The target is a polymerase nucleotidyl transferase domain-containing protein from Coriobacteriia.

Target sequence, possibly a single domain: MDALTWAEDAALALEREFGDRLSFVGLQGSRARGEAREDSDIDLVVLLDGITADDLGRCRAVIQKMPRKELACGFVGSTRAIASWPRHELFQFAHDTRPVHGDLSSIIDARFVPDDALCAARIGASGIYHALCHTRVFGDDEQTILEPLFKQAFFVLQALQFARTGRYPETKRDLAKHLAGEEALILEVGRDWEAHRPAGVKGAEKLTDLLLRWSESVMASTSPSNPERERPSTLKPFEAPPTPQAHVRHPSFPG

Starting minibinder sequence: GIEEKERKLAAVQTELAGVTKAYPRLAGQGAPAQLARTFQKHIRELKRKIARLIREIEELRRS

In silico complex, binder last:
Amino acid sequence: MDALTWAEDAALALEREFGDRLSFVGLQGSRARGEAREDSDIDLVVLLDGITADDLGRCRAVIQKMPRKELACGFVGSTRAIASWPRHELFQFAHDTRPVHGDLSSIIDARFVPDDALCAARIGASGIYHALCHTRVFGDDEQTILEPLFKQAFFVLQALQFARTGRYPETKRDLAKHLAGEEALILEVGRDWEAHRPAGVKGAEKLTDLLLRWSESVMASTSPSNPERERPSTLKPFEAPPTPQAHVRHPSFPG
Amino acid sequence: GIEEKERKLAAVQTELAGVTKAYPRLAGQGAPAQLARTFQKHIRELKRKIARLIREIEELRRS
Repeated sequence: MDALTWAEDAALALEREFGDRLSFVGLQGSRARGEAREDSDIDLVVLLDGITADDLGRCRAVIQKMPRKELACGFVGSTRAIASWPRHELFQFAHDTRPVHGDLSSIIDARFVPDDALCAARIGASGIYHALCHTRVFGDDEQTILEPLFKQAFFVLQALQFARTGRYPETKRDLAKHLAGEEALILEVGRDWEAHRPAGVKGAEKLTDLLLRWSESVMASTSPSNPERERPSTLKPFEAPPTPQAHVRHPSFPG
Repeated sequence: GIEEKERKLAAVQTELAGVTKAYPRLAGQGAPAQLARTFQKHIRELKRKIARLIREIEELRRS
């Protein structure tokens, strides 16, 4: 099943349900990036003019009639909510969304700055750091959290690259072209977990130490109190990339 | 064959049990929203993989 076609069908059904109140429909996540597996979510974005619990129930009814509804996920909210969304989340939200219906740039202020991405990277790194420390000290089976933490590291690396260059690397393949050393290793472990999954305790500790060291370094280098943090006073505000013109030519949704 | 898929199923079930035990403890401490989403997606993917393996094993047993 083609995720773009699925999202287009969902948009038609939502338009019948909500009419002019339907402000935007988009596609996010691995299916929008061409990186999806058979079991991946279909990450749908739905923005309405205002939203109530009844409206959410109506959205549910539409989604429940879709094929492969068990894959449906994403973000549903009002235009007012997303317009006021925290900038450190919104910049990735905006860059990761492929429009299906409407125009996201007419709803949000798409003039993101490097500090939006630095904040996102610091928050993401702190989450990775805390999860590792907490699970090893107070939790069980620390090895099971490593894969999702390496998946999370992709978003941190993506934010760091945006802050450095002003260009948003949309895919893991694009990001890999710009990374070296420790960052490249972290991305590669997440891209091919099966090739890098630890065989035993010592292997798991090496991956834990890698993420601990890296995430701590990210927090230090992106801290507002770090005098060496890049604070360019002359950089122009970043503009959102143009909506892609070409149709997504993913051959199939099943892996 | 069937034995390989059964071993893979057991491994994925163990993986799911571990992650679902770990995640609520992390979430209860106010995990960042993106981290929470990543764990939830991972859990959903494991559940779907389990369902697929069960169907594949049943299909092989019927043939």

Every structure and outcome here reflects a computational prediction of the interface, not a laboratory measurement.

The first variant is A22→L, in the binder's first helix, where alanine only grazes the target's I145. The swap is expected to reduce affinity, so the starting design remains the incumbent. The variant cannot be placed reliably on the target, which leaves its contacts unknown. Leucine may need more room than this position offers.

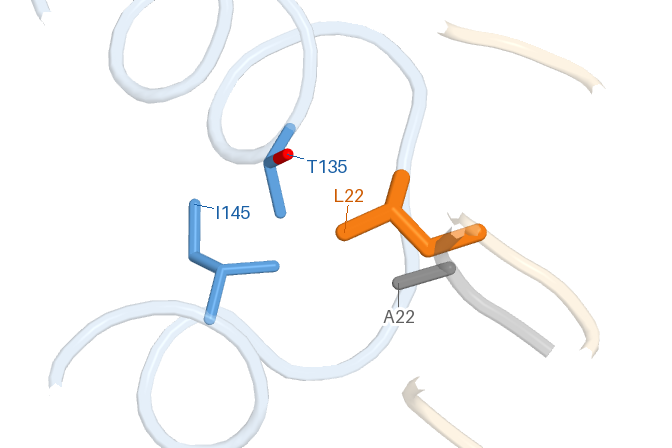
A22→L is shown beside target residues T135 and I145, with the old side chain gray, the new one orange and the target's residues blue. Each close-up shows one of several predicted models, with close polar atoms joined by dashes; the text counts only contacts that most of the models share.

In the binder's second helix, R44→M replaces an arginine that forms a salt bridge with the target's D41. Predicted affinity falls, and the swap is dropped. No dependable binding geometry emerges, but uncharged methionine cannot pair with a carboxylate as arginine's guanidinium group does, which plausibly contributes.

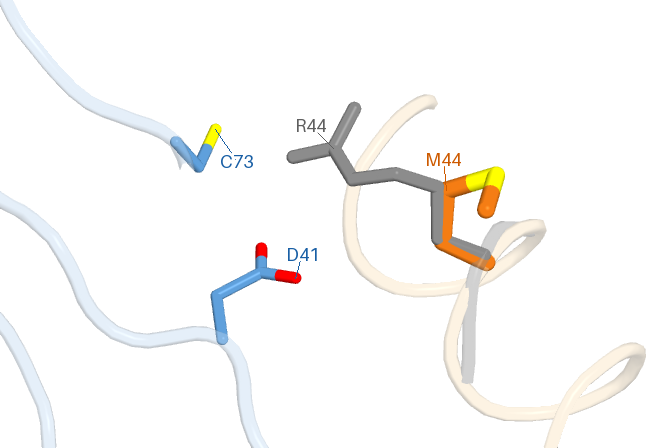
R44→M is shown with target residues D41 and C73.

A31→M sits in the loop between the binder's helices, where alanine has no lasting contact with the target. The result is a large predicted gain in affinity, and this variant becomes the incumbent. Methionine makes no persistent target contact either, so the contacts do not explain the gain. An effect on the loop's shape is possible but speculative.

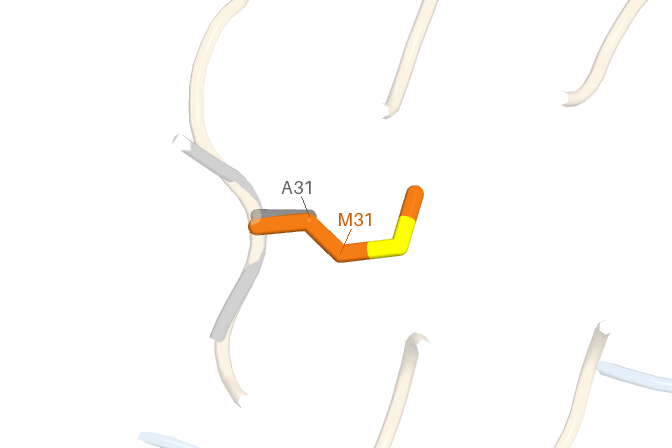
A31→M is shown with no target residue near enough to be drawn.

With M31 carried forward, Q29→K changes a first-helix glutamine that rests against the target's H130 and H134. The swap is predicted to destabilize the complex severely and is not kept. Lysine retains H134 but loses H130, while the binder's Q34 picks up a hydrogen bond to target Q152. A neutral amide probably fits this pair of histidines better than a longer, positively charged side chain.

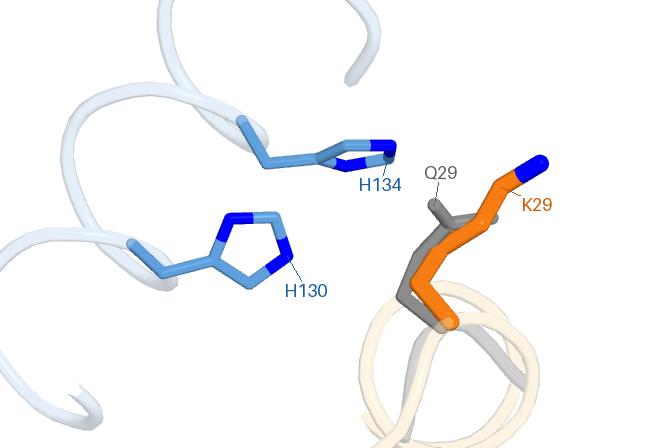
Q29→K appears beside target residues H130 and H134.

L35→D alters a second-helix leucine that lies against the target's G127 and Q152. Predicted affinity falls sharply, and the incumbent stands. Aspartate still touches both residues and adds a hydrogen bond to Q152, though the binder's Q34 loses its packing there. Having no side chain, a glycine leaves a patch of helix open for a nonpolar group to cover, and partly burying a charge there likely costs more than the hydrogen bond returns.

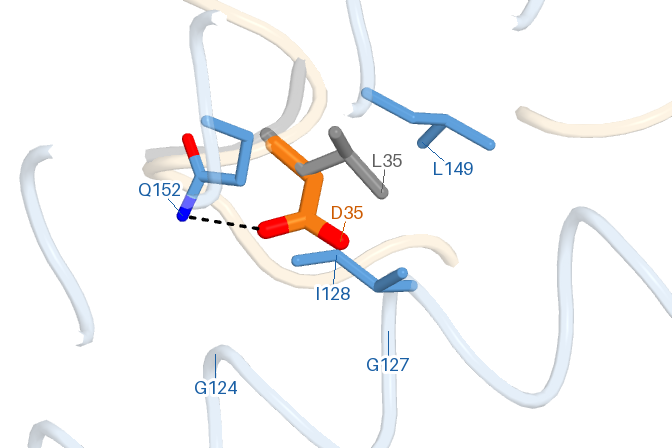
L35→D is shown among target residues G124, G127, I128, L149 and Q152.

R44→K returns to the binder arginine that pairs with the target's D41. This is a predicted loss of affinity, so arginine stays. Lysine forms a salt bridge to the same aspartate, so the contacts alone do not account for the difference. Positive charge seems insufficient here, perhaps because the pairing benefits from arginine's reach and broader hydrogen-bonding group.

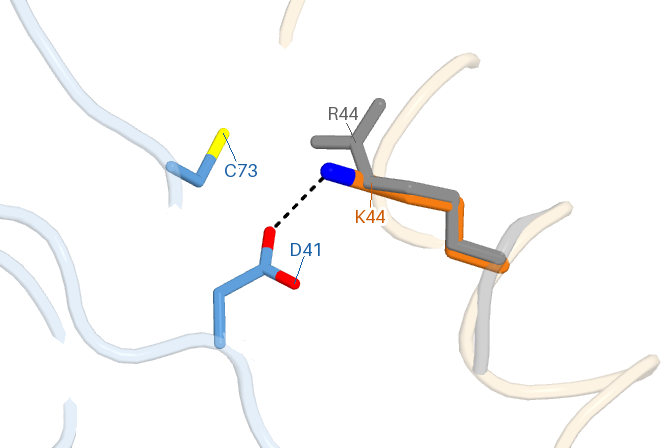
R44→K appears with target residues D41 and C73.

E45→R reverses the charge of a second-helix glutamate that makes a salt bridge with the target's K151. Predicted affinity is essentially unchanged, and the incumbent is retained. Arginine sits near the like charges of target R37 and K151. The binder's H42 loses its hydrogen bond to K151 and its R48 loses packing against target D39, while its L35 gains contact with target L149. The original salt bridge apparently contributes little, as is common for ion pairs exposed to water.

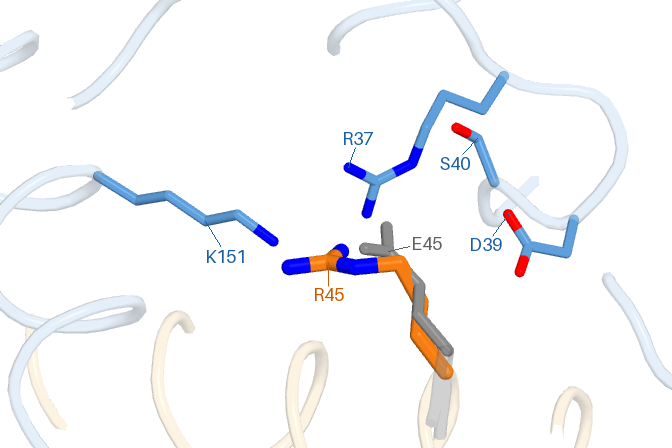
E45→R is shown with target residues R37, D39, S40 and K151.

Another charge reversal, R44→E, replaces the binder arginine bridged to the target's D41. It is expected to reduce affinity and is set aside. Glutamate finds no stable partner on the target, and new packing between binder R52 and target E38 does not compensate. An acidic side chain is probably a poor match for a stretch of target that includes E38, D39, D41 and D43.

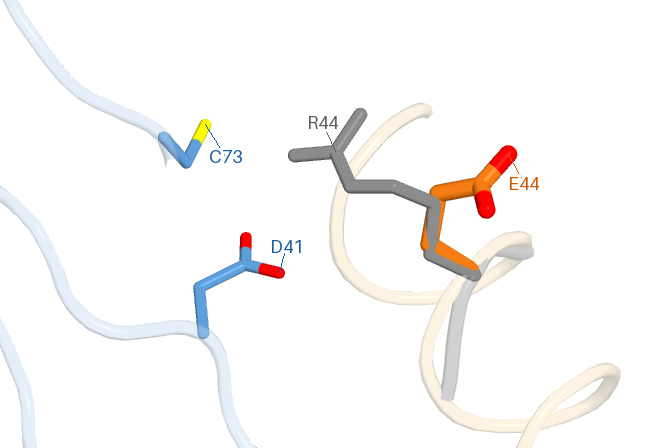
R44→E is shown beside target residues D41 and C73.

L35→K puts lysine in place of the binder leucine that covers the target's G127 and Q152. The predicted loss of affinity is large, and leucine is kept. The modelled complex is too uncertain for new contacts to be read. With both charges faring badly, the likely requirement here is a nonpolar side chain.

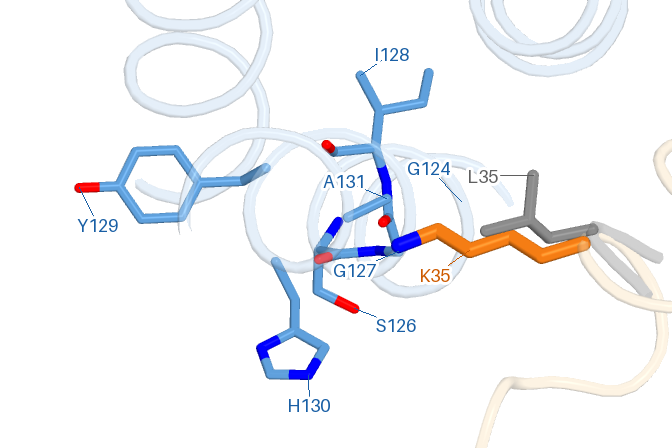
L35→K is laid onto the earlier design's pose, with target residues G124 and S126 through A131.

H42→K changes a second-helix histidine that lies against the target's E147 and P148 and hydrogen bonds to its K151. Predicted affinity falls steeply, leaving the incumbent in place. Lysine keeps the P148 contact and forms a salt bridge with E147, and binder L35 gains contact with target L149. However, the hydrogen bond to K151 gives way to neighbouring positive charges. Histidine, compact and usually neutral, probably suits a site flanked by opposite charges better than a residue that attracts one and repels the other.

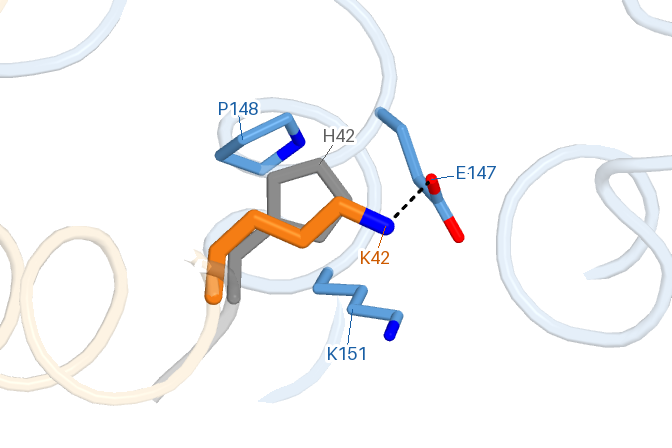
H42→K appears with target residues E147, P148 and K151.

T38→S removes a methyl group from a second-helix threonine that touches the target's P148 and hydrogen bonds to its Q152. The swap is predicted to destabilize the complex greatly and is discarded. Serine bonds to the backbone of P148 instead, and binder H42 loses its hydrogen bond to target K151. The binder's Q34 gains a hydrogen bond to target Q152, and its L35 gains contact with target L149. Despite these additions, the smaller side chain likely leaves too little nonpolar surface against the proline.

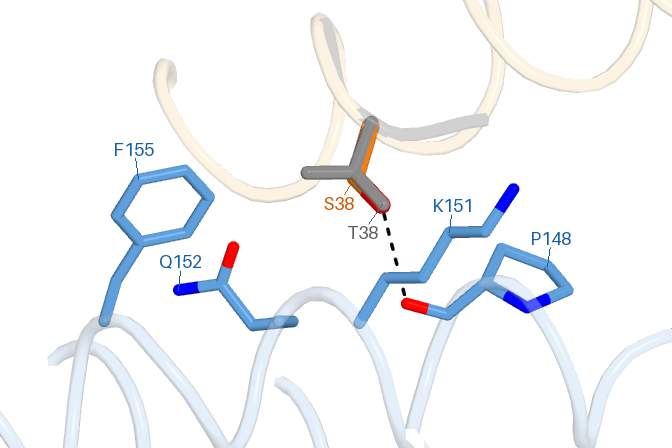
T38→S is shown with target residues P148, K151, Q152 and F155.

T38→I exchanges the same threonine, with its contacts to the target's P148 and Q152, for isoleucine. Predicted affinity rises, and the variant takes over as incumbent, carrying A31→M/T38→I. Isoleucine fits against target P148, K151, Q152 and F155. Nearby, the binder's Q34 trades packing on target Q152 for hydrogen bonds to it and to target Q92, while binder L35 reaches target L149. Together with the serine result, this suggests that filling the site with nonpolar bulk matters more than supplying a hydroxyl.

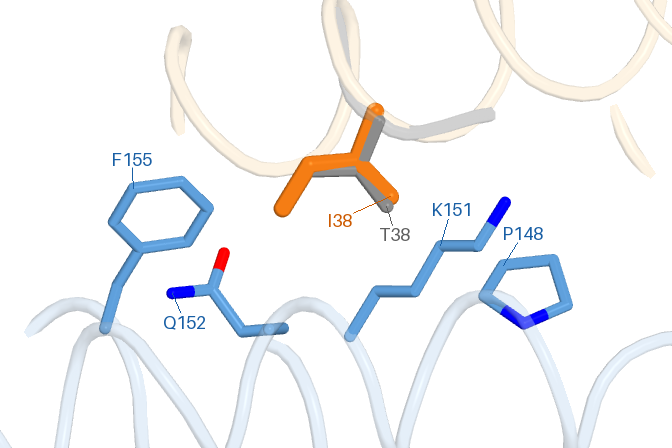
T38→I is shown with target residues P148, K151, Q152 and F155.

E45→Q neutralizes the binder glutamate, which in this incumbent touches the target's S40 and pairs with its K151. Predicted affinity holds about level, and the swap is not adopted. Glutamine hydrogen bonds to K151 and touches target D39, while binder V19 loses contact with target T144. Again, the negative charge looks dispensable.

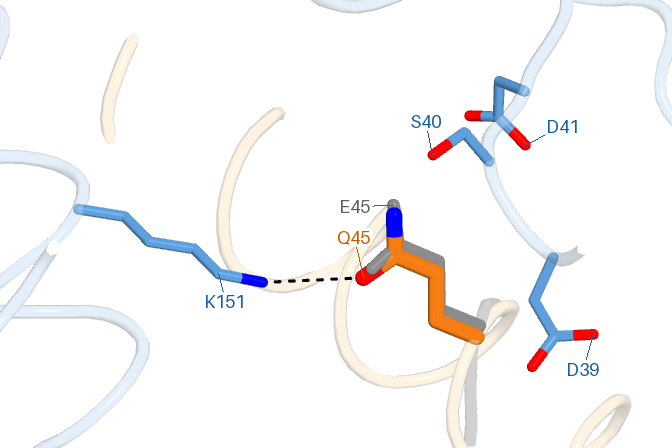
E45→Q appears among target residues D39, S40, D41 and K151.

Farther along the binder's second helix, K49→R replaces a lysine that only brushes the target's D39. There is no appreciable change in predicted affinity, so lysine stays. Arginine forms a salt bridge with D39 but also lies near the target's R37, and the contact between binder V19 and target T144 lapses. The attraction and repulsion may roughly cancel.

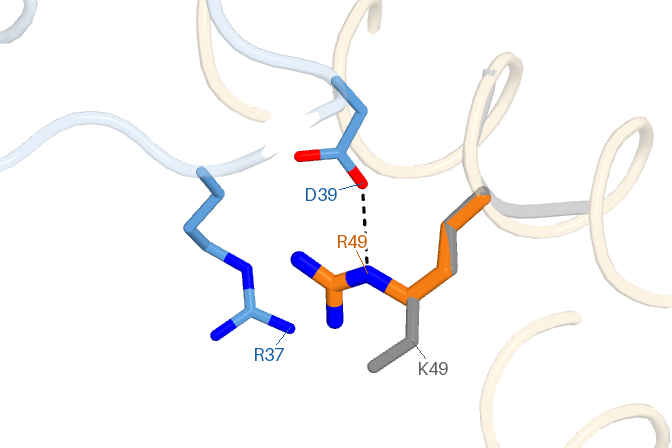
K49→R is shown beside target residues R37 and D39.

R25→K changes a first-helix arginine that rests on the target's G139. The complex is predicted to be about as stable as before, and the incumbent carries on. Lysine lies against target H134 and F138 and hydrogen bonds to the backbone of F138. Either long, basic side chain seems able to find a comparable resting place on this surface.

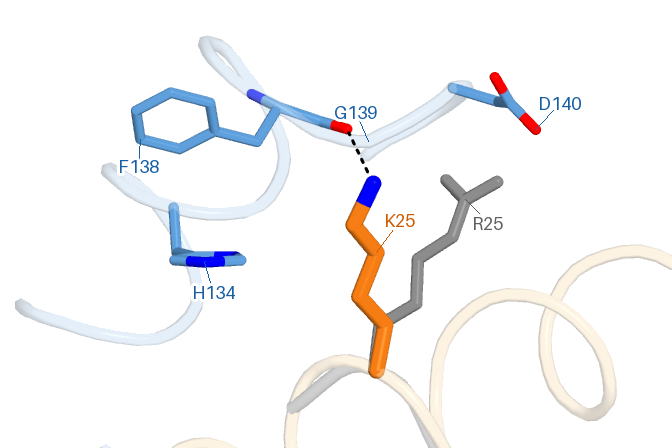
R25→K is shown with target residues H134, F138, G139 and D140.

L35→D is now tried with I38 present, where the binder's leucine touches target G127, L149 and Q152 and makes a backbone hydrogen bond to Q152. The swap is expected to reduce affinity greatly and is rejected. Aspartate keeps only the packing against Q152. The binder's Q34 also loses its hydrogen bonds to target Q92 and Q152, and its I38 loses contact with target K151. Leucine appears both to cover a nonpolar patch and to hold its neighbours in position.

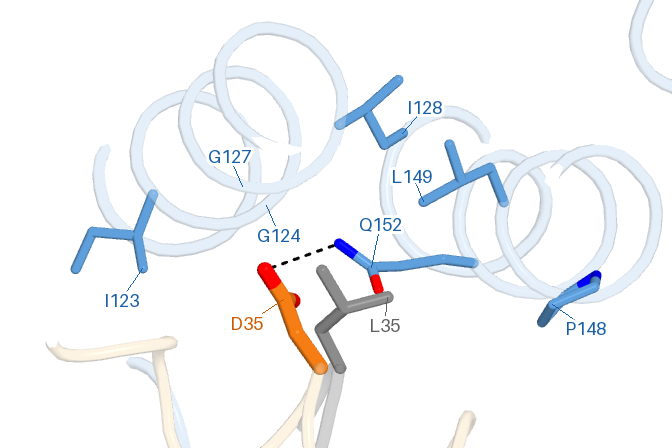
L35→D appears among target residues I123, G124, G127, I128, P148, L149 and Q152.

V19→N places an amide in the binder's first helix, where valine touches the target's T144. Predicted affinity stays much the same, and valine is retained. Asparagine hydrogen bonds to the backbone of T144, plausibly exchanging a modest packing contact for a polar one of similar worth.

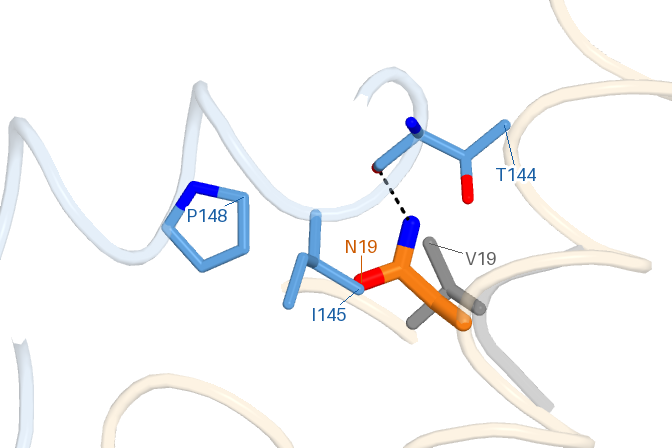
V19→N is shown with target residues T144, I145 and P148.

E45→R is revisited with I38 present, replacing the binder glutamate that contacts the target's S40 and K151. The effect on predicted affinity is neutral, and the incumbent is unchanged. Arginine touches target D39 and forms a salt bridge with target E147, while lying near the like charge of K151. Binder R37 gains a salt bridge with target E89, and binder V19 loses target T144. The mixed charges around position 45 probably let it accommodate quite different polar residues.

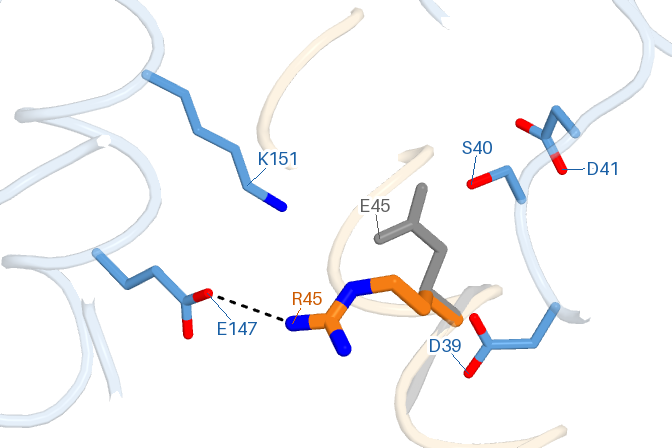
E45→R is shown among target residues D39, S40, D41, E147 and K151.

The best design overall is A31→M/T38→I, which has a confidently modelled interface and a large predicted gain in affinity over the start.

Final sequence: GIEEKERKLAAVQTELAGVTKAYPRLAGQGMPAQLARIFQKHIRELKRKIARLIREIEELRRS

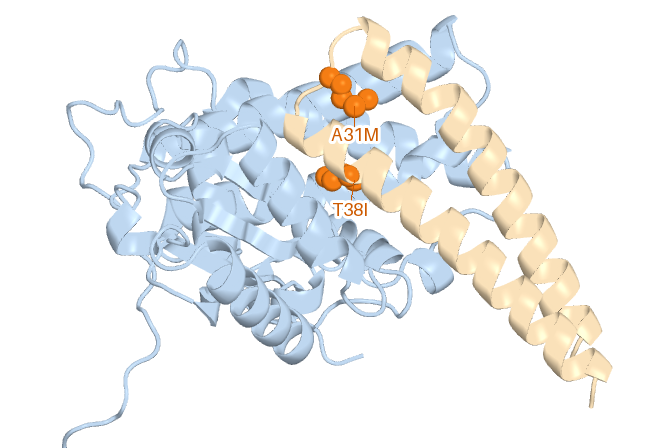
The whole final complex is shown with the target pale blue, the binder pale orange and the side chains that differ from the start as orange spheres.

The predictions favor a nonpolar centre on the binder's second helix. L35 covers the target's G127, L149 and Q152, and I38 fills the space by target P148, K151, Q152 and F155. The binder's F39, L26 and P32 extend this packing in the model, though none is varied. Methionine is favored over alanine at loop position 31, for reasons the contacts do not reveal.

Around that centre, the predictions favor keeping binder Q29 against target H130 and H134, and binder H42 beside target E147 and K151. Facing the target's acidic D41, binder position 44 prefers arginine even to lysine, and the binder's K41, R48 and R52 add untested salt bridges to the same acidic stretch. Binder positions 19, 25, 45 and 49 tolerate the swaps tried without benefiting from them.

The changes to avoid in the binder, by these predictions, are a charge at 35, a smaller side chain at 38, lysine at 29 or 42, leucine at 22 and replacement of R44. A new hydrogen bond or salt bridge is not enough to expect higher affinity, especially when it comes at the expense of close packing.